The target is brain fatty acid-binding protein from Autobranchia.

Target sequence: MSLVGKWEFVSADNLDQYMESTGVPEALREVARNSKPSMDIVQSGDSWSIKTTVGETVKDTTFKIGEEFESKSLTGQNLKCIVTMEGDKMTEVQTAGDVKVVITREVAGNELVSKMAFGSVVAVVKFAKA

Starting minibinder sequence: SRERMEELVKIFKEYVDRMAEYFESEGKPELFENTYRIAMERADEIIEKGLGEGALAYLIMEFVGDLPILIAIAKNN

In silico complex, binder last:
Amino acid sequence: MSLVGKWEFVSADNLDQYMESTGVPEALREVARNSKPSMDIVQSGDSWSIKTTVGETVKDTTFKIGEEFESKSLTGQNLKCIVTMEGDKMTEVQTAGDVKVVITREVAGNELVSKMAFGSVVAVVKFAKA
Amino acid sequence: SRERMEELVKIFKEYVDRMAEYFESEGKPELFENTYRIAMERADEIIEKGLGEGALAYLIMEFVGDLPILIAIAKNN
């Protein structure tokens, strides 16, 4: 099953534990837990688009496989990003100086499983095909 | 409700203030200056435009998603 298509939120593991460890207050963790993001993933050749929707807010990230691009986050950090594919597994590496964050996205059964490492904590977010 | 959203945004701003205090305590307040300003502007925009919890959820997730990178930079410098 391809990553391309529309995906509806199922679950998030370890994300609340991460937020608590960084001091996020319970009221804000509840807002995040109750959000049900969806994704619309589109591919045309090597060009990809991931649109994430939460309520009426939509953010679109567009990139080409193997080509470095810059991501401007809320924090104002200039992140150098590169996305690669191995089969149907997508790996995104974000770099700021000597620090790297790795995000993976792959289909397991009928679910898209997205994993992001926050130090020793791995947040796992799962989506079902819409 | 509008009242609930105002309360949540206030709580978010207080959390952002505490993170600014963290970076100041690490001797690196400049690493957080743009983040602070943008986070506060986005929080105000939620109220000004009458946006809901989805917009706040997105802001929370963007903010906490960037924290590991900033914290690692602060400790390495």
């Amino acid at each position: 099953m391809s990553l391309v298509g529309k995906w509806e939120f199922v679950s998030a593991d370890n994300l609340d534990q991460y937020m608590e460890s960084t001091g996020v207050p319970e009221a804000l963790r509840e807002v995040a837990r109750n959000s049900k993001p969806s994704m619309d993933i589109v591919q045309s050749g090597d060009s990809w688009s991931i649109k994430t929707t939460v309520g009426e807010t939509v953010k679109d990230t567009t990139f080409k496989i193997g080509e470095e691009f810059e991501s401007k986050s809320l924090t104002g950090q200039n992140l150098k990003c590169i996305v690669t594919m191995e089969g149907d597994k997508m790996t995104e590496v974000q770099t700021a100086g000597d620090v790297k964050v790795v995000i993976t996205r792959e289909v397991a059964g009928n679910e898209l499983v997205s994993k992001m490492a926050f130090g020793s904590v791995v947040a796992v977010v799962k989506f079902a095909k819409a | 409700s509008r009242e609930r959203m105002e309360e949540l945004v206030k709580i978010f701003k207080e959390y952002v203030d505490r993170m600014a205090e963290y970076f100041e305590s690490e001797g690196k307040p400049e690493l957080f200056e743009n983040t602070y300003r943008i986070a506060m502007e986005r929080a105000d925009e939620i109220i000004e435009k009458g946006l809901g919890e989805g917009a706040l959820a997105y802001l929370i997730m963007e903010f906490v998603g960037d924290l590991p990178i900033l914290i690692a930079i602060a400790k390495n410098n």

All structures and mutation effects described here are predicted by computation, not measured.

## Design 1: positions 57, 60 and 63

Mutating binder alanine 57 to serine, isoleucine 60 to tyrosine and phenylalanine 63 to leucine is strongly disfavored against the starting design. Ser57 hydrogen bonds to target Ser35 and Tyr60 reaches target Met19, but binder positions 56, 57 and 60 all lose target Val31. That hydrophobic packing may outweigh the gains.

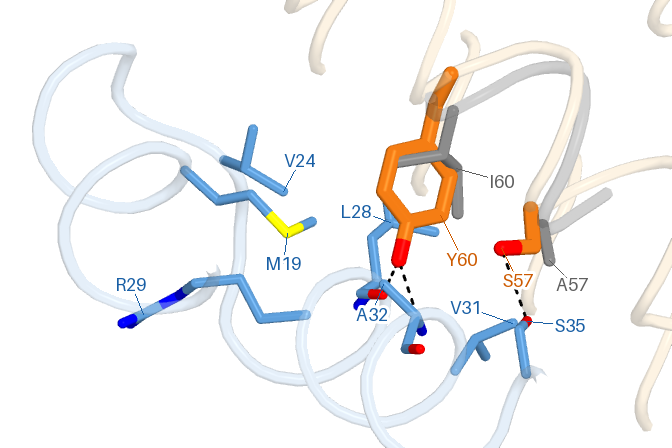
Isoleucine 60 to tyrosine and alanine 57 to serine (old side chains gray, new orange) beside target Leu28, Val31 and Ser35 (blue). These views use one predicted model apiece and draw its polar contacts as dashes; only those that persist from model to model count as bonds in the text.

## Design 2: positions 15, 58 and 71

Tyrosine 15 to tryptophan, tyrosine 58 to phenylalanine and isoleucine 71 to leucine score about level with the start and are not kept. Trp15 preserves packing on target residues 23 to 25 but loses the hydrogen bond to target Thr22. Phe58 adds target Thr52, while Leu71 makes no lasting contact.

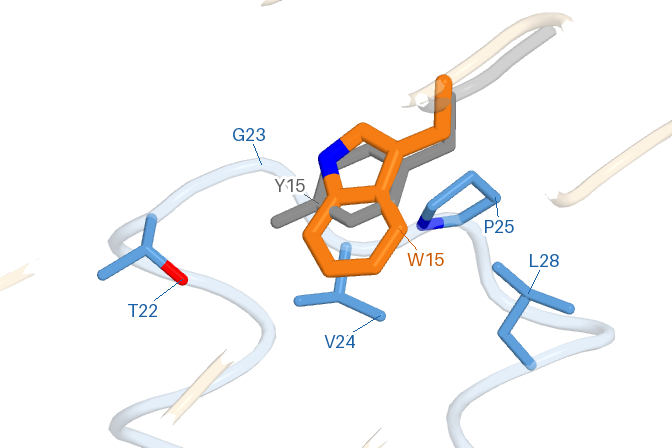
Tyrosine 15 to tryptophan beside target Thr22, Pro25 and Leu28.

## Design 3: positions 15, 53 and 63

Tyrosine 15 to isoleucine, glutamate 53 to histidine and phenylalanine 63 to arginine score far below the start. The binder cannot be placed reliably, so contacts offer no explanation, although removing two aromatic interface residues is a plausible cause.

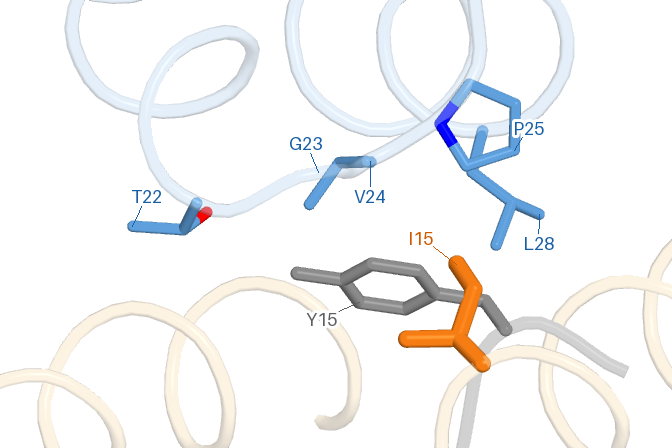
Tyrosine 15 to isoleucine, with target Thr22, Pro25 and Leu28.

## Design 4: positions 38 and 69

The calculation favors isoleucine 38 to asparagine with isoleucine 69 to phenylalanine, and both carry forward. In helix 2, binder Asn38 and Asn34 now hydrogen bond to the backbone of target Leu74 and Thr75, respectively. The larger Phe69 keeps target Leu79 and Val101 and spreads onto Gln94, Thr95, Ala96 and Val99. Either mutation could account for the gain.

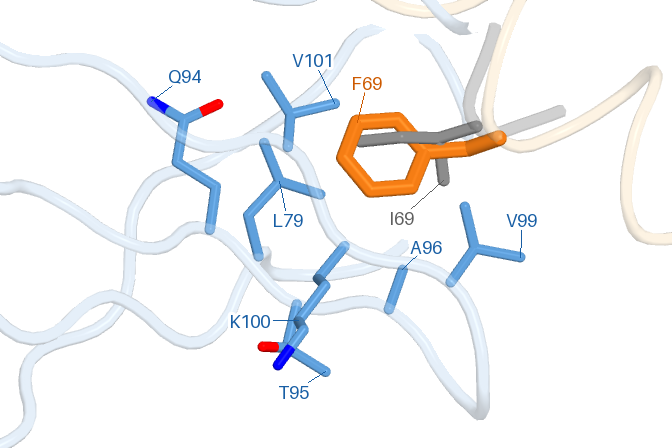
Isoleucine 69 to phenylalanine against target Leu79, Gln94, Val99 and Val101.

## Design 5: positions 18 and 60

Arginine 18 to valine with isoleucine 60 to methionine scores below the best design so far. Binder position 18 has little contact either way. Met60 trades target Val31 for Ala32, and binder Leu56 also loses Val31, suggesting that branched isoleucine fits this helix better.

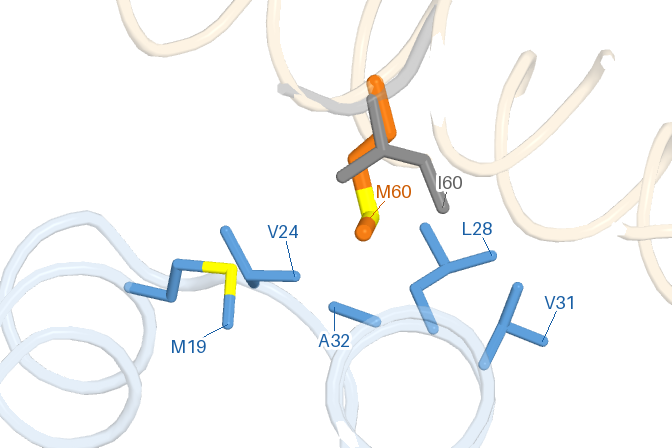
Isoleucine 60 to methionine near target Leu28, Val31 and Ala32.

## Design 6: positions 55, 64 and 66

Alanine 55 to glutamine, valine 64 to tryptophan and aspartate 66 to asparagine are together predicted to be very harmful. Trp64 reaches target Leu15 and Met19 but loses its backbone hydrogen bond to Tyr18. Asn66 exchanges bonds to target Leu74 and Thr75 for one to Ser73. The bulky indole may displace binder helix 3.

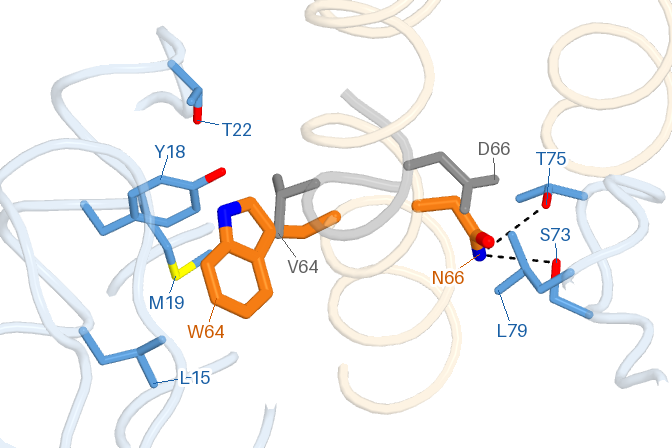
Valine 64 to tryptophan and aspartate 66 to asparagine near target Tyr18, Ser73 and Thr75.

## Design 7: positions 66 and 67

Aspartate 66 to asparagine with leucine 67 to phenylalanine is predicted to be harmless, but is not adopted. Asn66 loses its hydrogen bonds to the target backbone, while Phe67 rests against target Thr22. Either those bonds are dispensable or the new packing compensates.

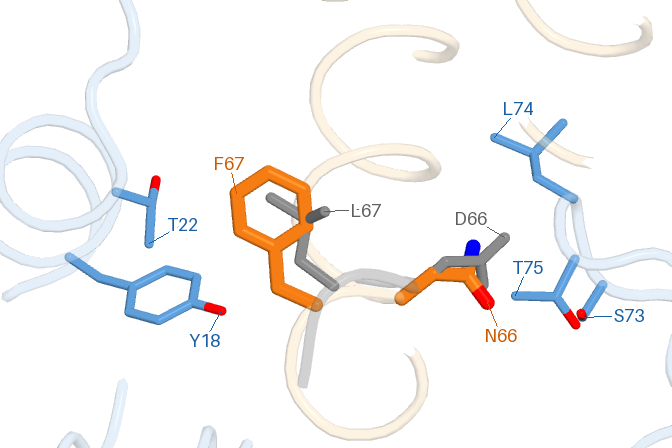
Aspartate 66 to asparagine and leucine 67 to phenylalanine near target Thr22, Leu74 and Thr75.

## Design 8: positions 11 and 62

The calculation strongly disfavors isoleucine 11 to tryptophan with glutamate 62 to phenylalanine. Trp11 leaves target Pro25 and Leu28 for Ala27, and binder Tyr15 also loses Leu28. Phe62 still meets target Leu74, but binder Asn34 loses its bond to that loop. The large rings may disturb the fit at either site.

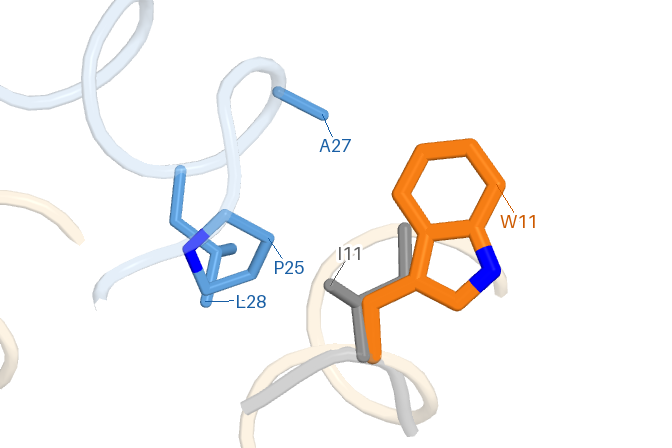
Isoleucine 11 to tryptophan beside target Pro25, Ala27 and Leu28.

## Design 9: position 34

Asparagine 34 to glutamate leaves the prediction essentially unchanged and is not kept. Glu34 lies against target Thr75 and Gly76, while binder positions 34 and 66 lose their hydrogen bonds to the Thr75 backbone. Those bonds appear replaceable.

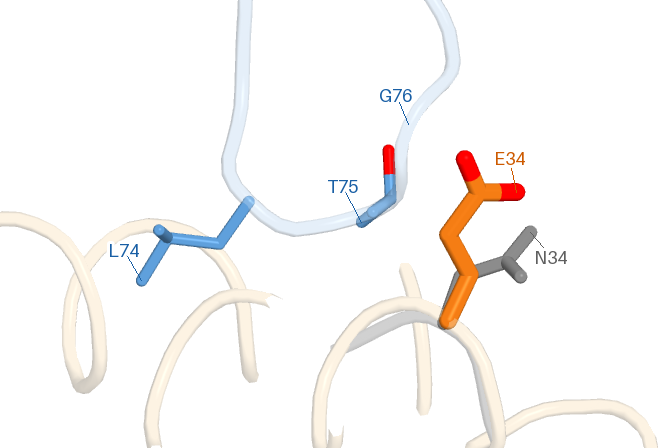
Asparagine 34 to glutamate beside target Thr75 and Gly76.

## Design 10: positions 15, 58 and 65

Tyrosine 15 to tryptophan, tyrosine 58 to phenylalanine and glycine 65 to lysine score above the best design so far, and all carry forward. Trp15 hydrogen bonds to the backbone of target Gly23, and Phe58 adds target Thr52 and Val54. Lys65 donates a hydrogen bond to target Gln94, where glycine had no side chain to offer. The neutral result of design 2 points toward lysine as the cause, but the backgrounds differ.

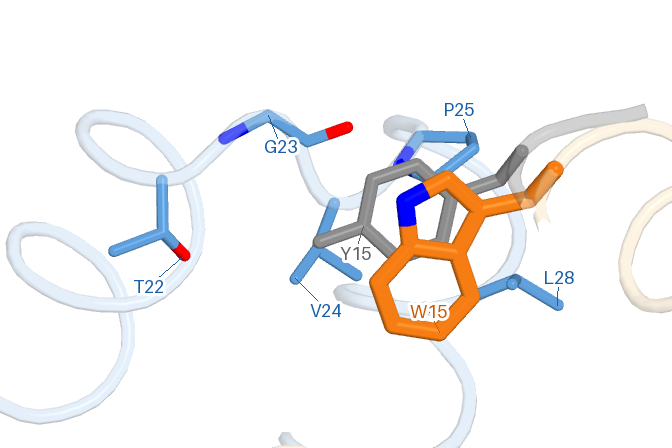
Tyrosine 15 to tryptophan against target Gly23, Val24, Pro25 and Leu28.

## Design 11: position 68

Proline 68 to lysine is predicted to be helpful and is retained. Where proline touched target Val101, lysine lies along target Tyr18 and Phe118 and hydrogen bonds to the Tyr18 backbone. Its long, amine-tipped chain seems suited to aromatic rings beside a carbonyl, and removing proline may also relax binder helix 3.

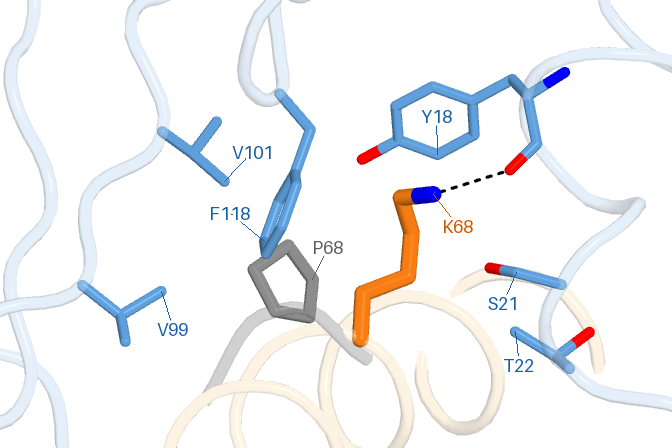
Proline 68 to lysine near target Tyr18, Val101 and Phe118.

## Design 12: positions 63, 66 and 71

Phenylalanine 63 to asparagine, aspartate 66 to serine and isoleucine 71 to threonine score alongside the best design so far, which remains design 11. Asn63 still touches target Thr75, Ser66 hydrogen bonds to target Thr75 and Gln77, and Thr71 has no stable contact. Small polar residues seem sufficient along this target loop.

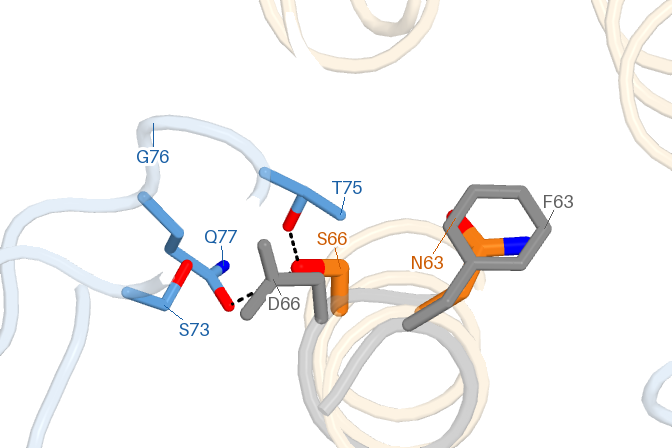
Aspartate 66 to serine and phenylalanine 63 to asparagine beside target Thr75 and Gln77.

## Design 13: positions 51 and 60

Leucine 51 to histidine with isoleucine 60 to lysine is disfavored. His51 gains packing against target Glu56, and Lys60 reaches target Met19 and Ala32, but binder positions 56 and 60 again lose target Val31. Placing a charge among hydrophobic residues probably adds a cost.

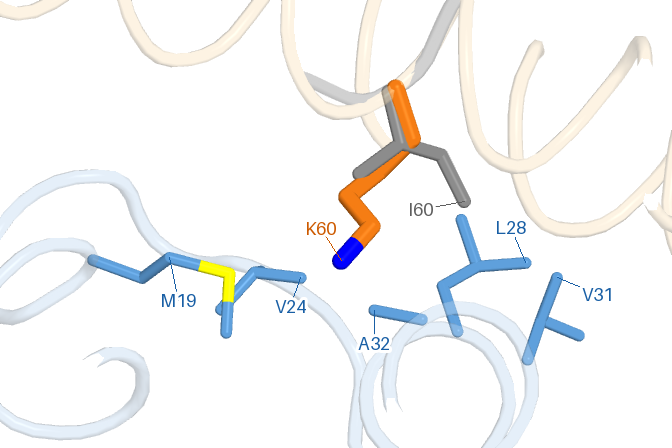
Isoleucine 60 to lysine among target Met19, Leu28, Val31 and Ala32.

## Design 14: positions 42, 60 and 65

Arginine 42 to tyrosine, isoleucine 60 to tyrosine and lysine 65 to asparagine score far below the best design so far. Tyr42 loses the hydrogen bond to the target Leu74 backbone, Tyr60 gives up target Val31, and Asn65 bonds to target Tyr18 instead of Gln94. The effects cannot be separated, though the Val31 loss repeats.

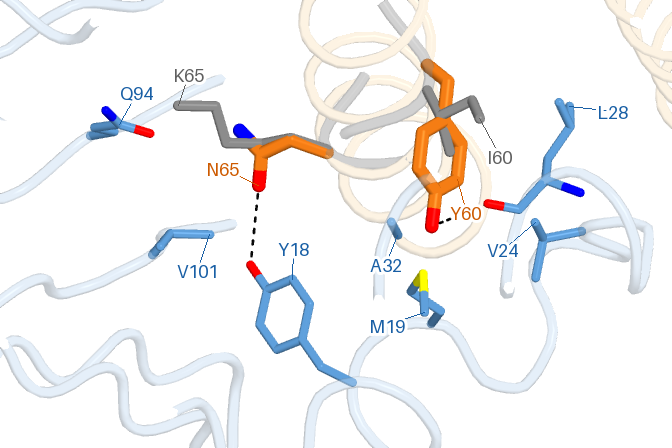
Isoleucine 60 to tyrosine and lysine 65 to asparagine near target Tyr18, Leu28 and Gln94.

## Design 15: positions 15, 58 and 69

Reverting tryptophan 15 to tyrosine, phenylalanine 58 to tyrosine and phenylalanine 69 to isoleucine makes little predicted difference and is not adopted. Both tyrosines cover much the same surfaces, and Ile69 retains target Val99, Val101 and Phe118. With binder Lys65 and Lys68 present, either set appears adequate.

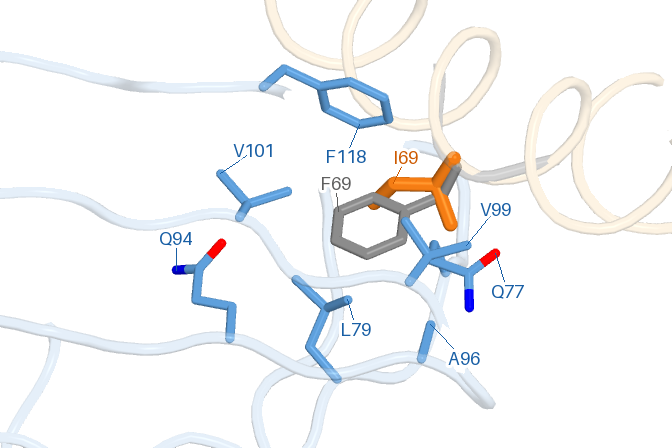
Phenylalanine 69 to isoleucine against target Val99, Val101 and Phe118.

## Design 16: position 71

Isoleucine 71 to leucine is neutral in the calculation and is not kept. Both side chains only graze target Ser21 and Thr22, so the interface hardly changes.

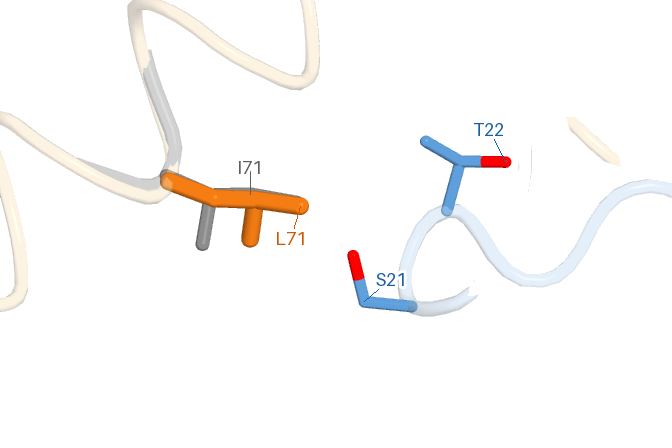
Isoleucine 71 to leucine near target Ser21 and Thr22.

## Design 17: positions 62 and 72

Glutamate 62 to tyrosine with alanine 72 to isoleucine is predicted to be harmless, though neither carries forward. Tyr62 loses the salt bridge to target Lys59 and a hydrogen bond to target Leu74, but stays against Ser73 and Leu74. Ile72 still meets target Val99. The salt bridge seems unnecessary in this combination.

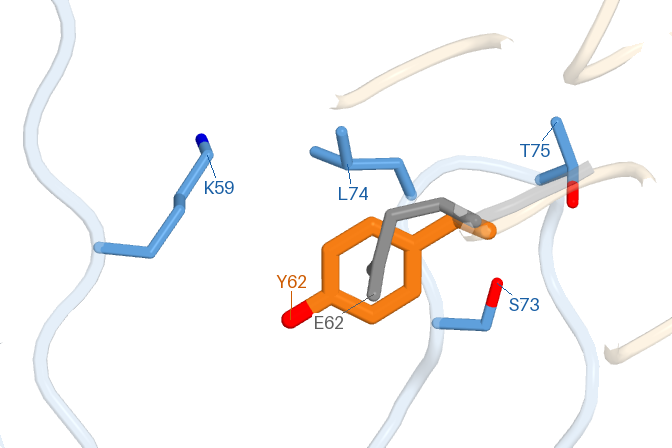
Glutamate 62 to tyrosine beside target Lys59, Ser73 and Leu74.

## Design 18: positions 15 and 69

Tryptophan 15 to arginine with phenylalanine 69 to isoleucine scores about the same as the best design so far and is not retained. Arg15 keeps the hydrogen bond to target Gly23 but loses Thr22, Pro25 and Leu28, while Ile69 holds target Leu79, Val99 and Val101. The contacts do not explain why reduced packing costs so little.

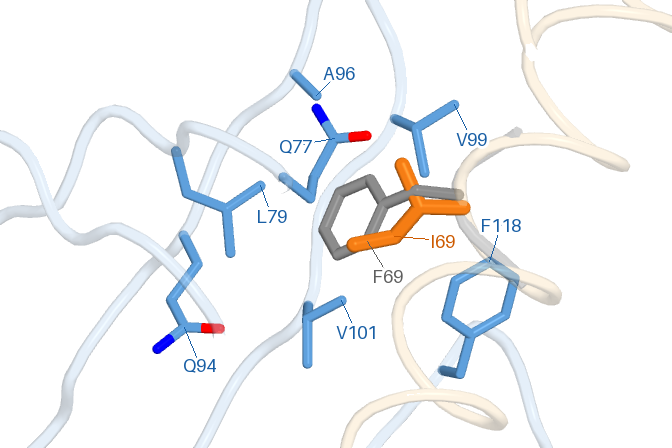
Phenylalanine 69 to isoleucine against target Leu79, Val99 and Val101.

## What the predictions favor

Design 11 is the best overall, scoring far above the start with a confidently predicted interface. It carries binder Trp15, Asn38, Phe58, Lys65, Lys68 and Phe69.

Final sequence: SRERMEELVKIFKEWVDRMAEYFESEGKPELFENTYRNAMERADEIIEKGLGEGALAFLIMEFVKDLKFLIAIAKNN

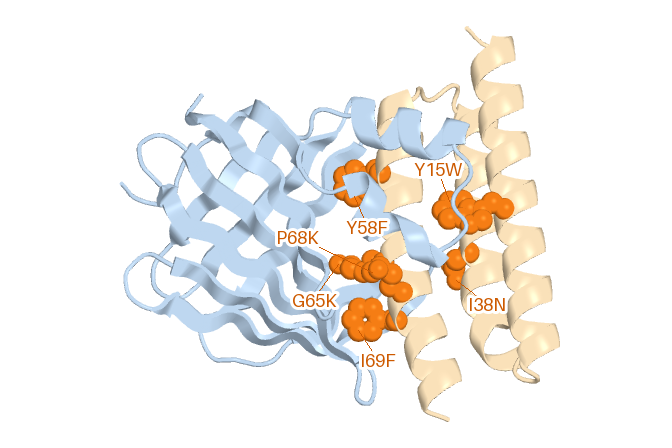
The final complex, with the target pale blue, the binder pale orange and the mutated side chains as orange spheres.

The predictions favor compact hydrophobic binder residues against target Leu28 and Val31, notably Ile11, Leu56, Ala57 and Ile60. Every design replacing Ile60 loses Val31 packing and is disfavored, although each includes other mutations. Lysine at binder position 68, reaching target Tyr18 and Phe118, is the only gain isolated to one mutation. Binder Lys65, bonded to target Gln94, is probably also worth keeping.

Elsewhere the binder has more latitude. Position 15 accepts tyrosine, tryptophan or arginine, all able to donate a hydrogen bond to the target backbone. Position 58 takes phenylalanine or tyrosine, and position 69 takes hydrophobic phenylalanine or isoleucine. Polar residues at 34, 38 and 66 suit the target loop around Thr75, and position 71 matters little. The predictions argue against long, aromatic or charged residues at binder position 60 and, less certainly, against tryptophan at 11 or 64.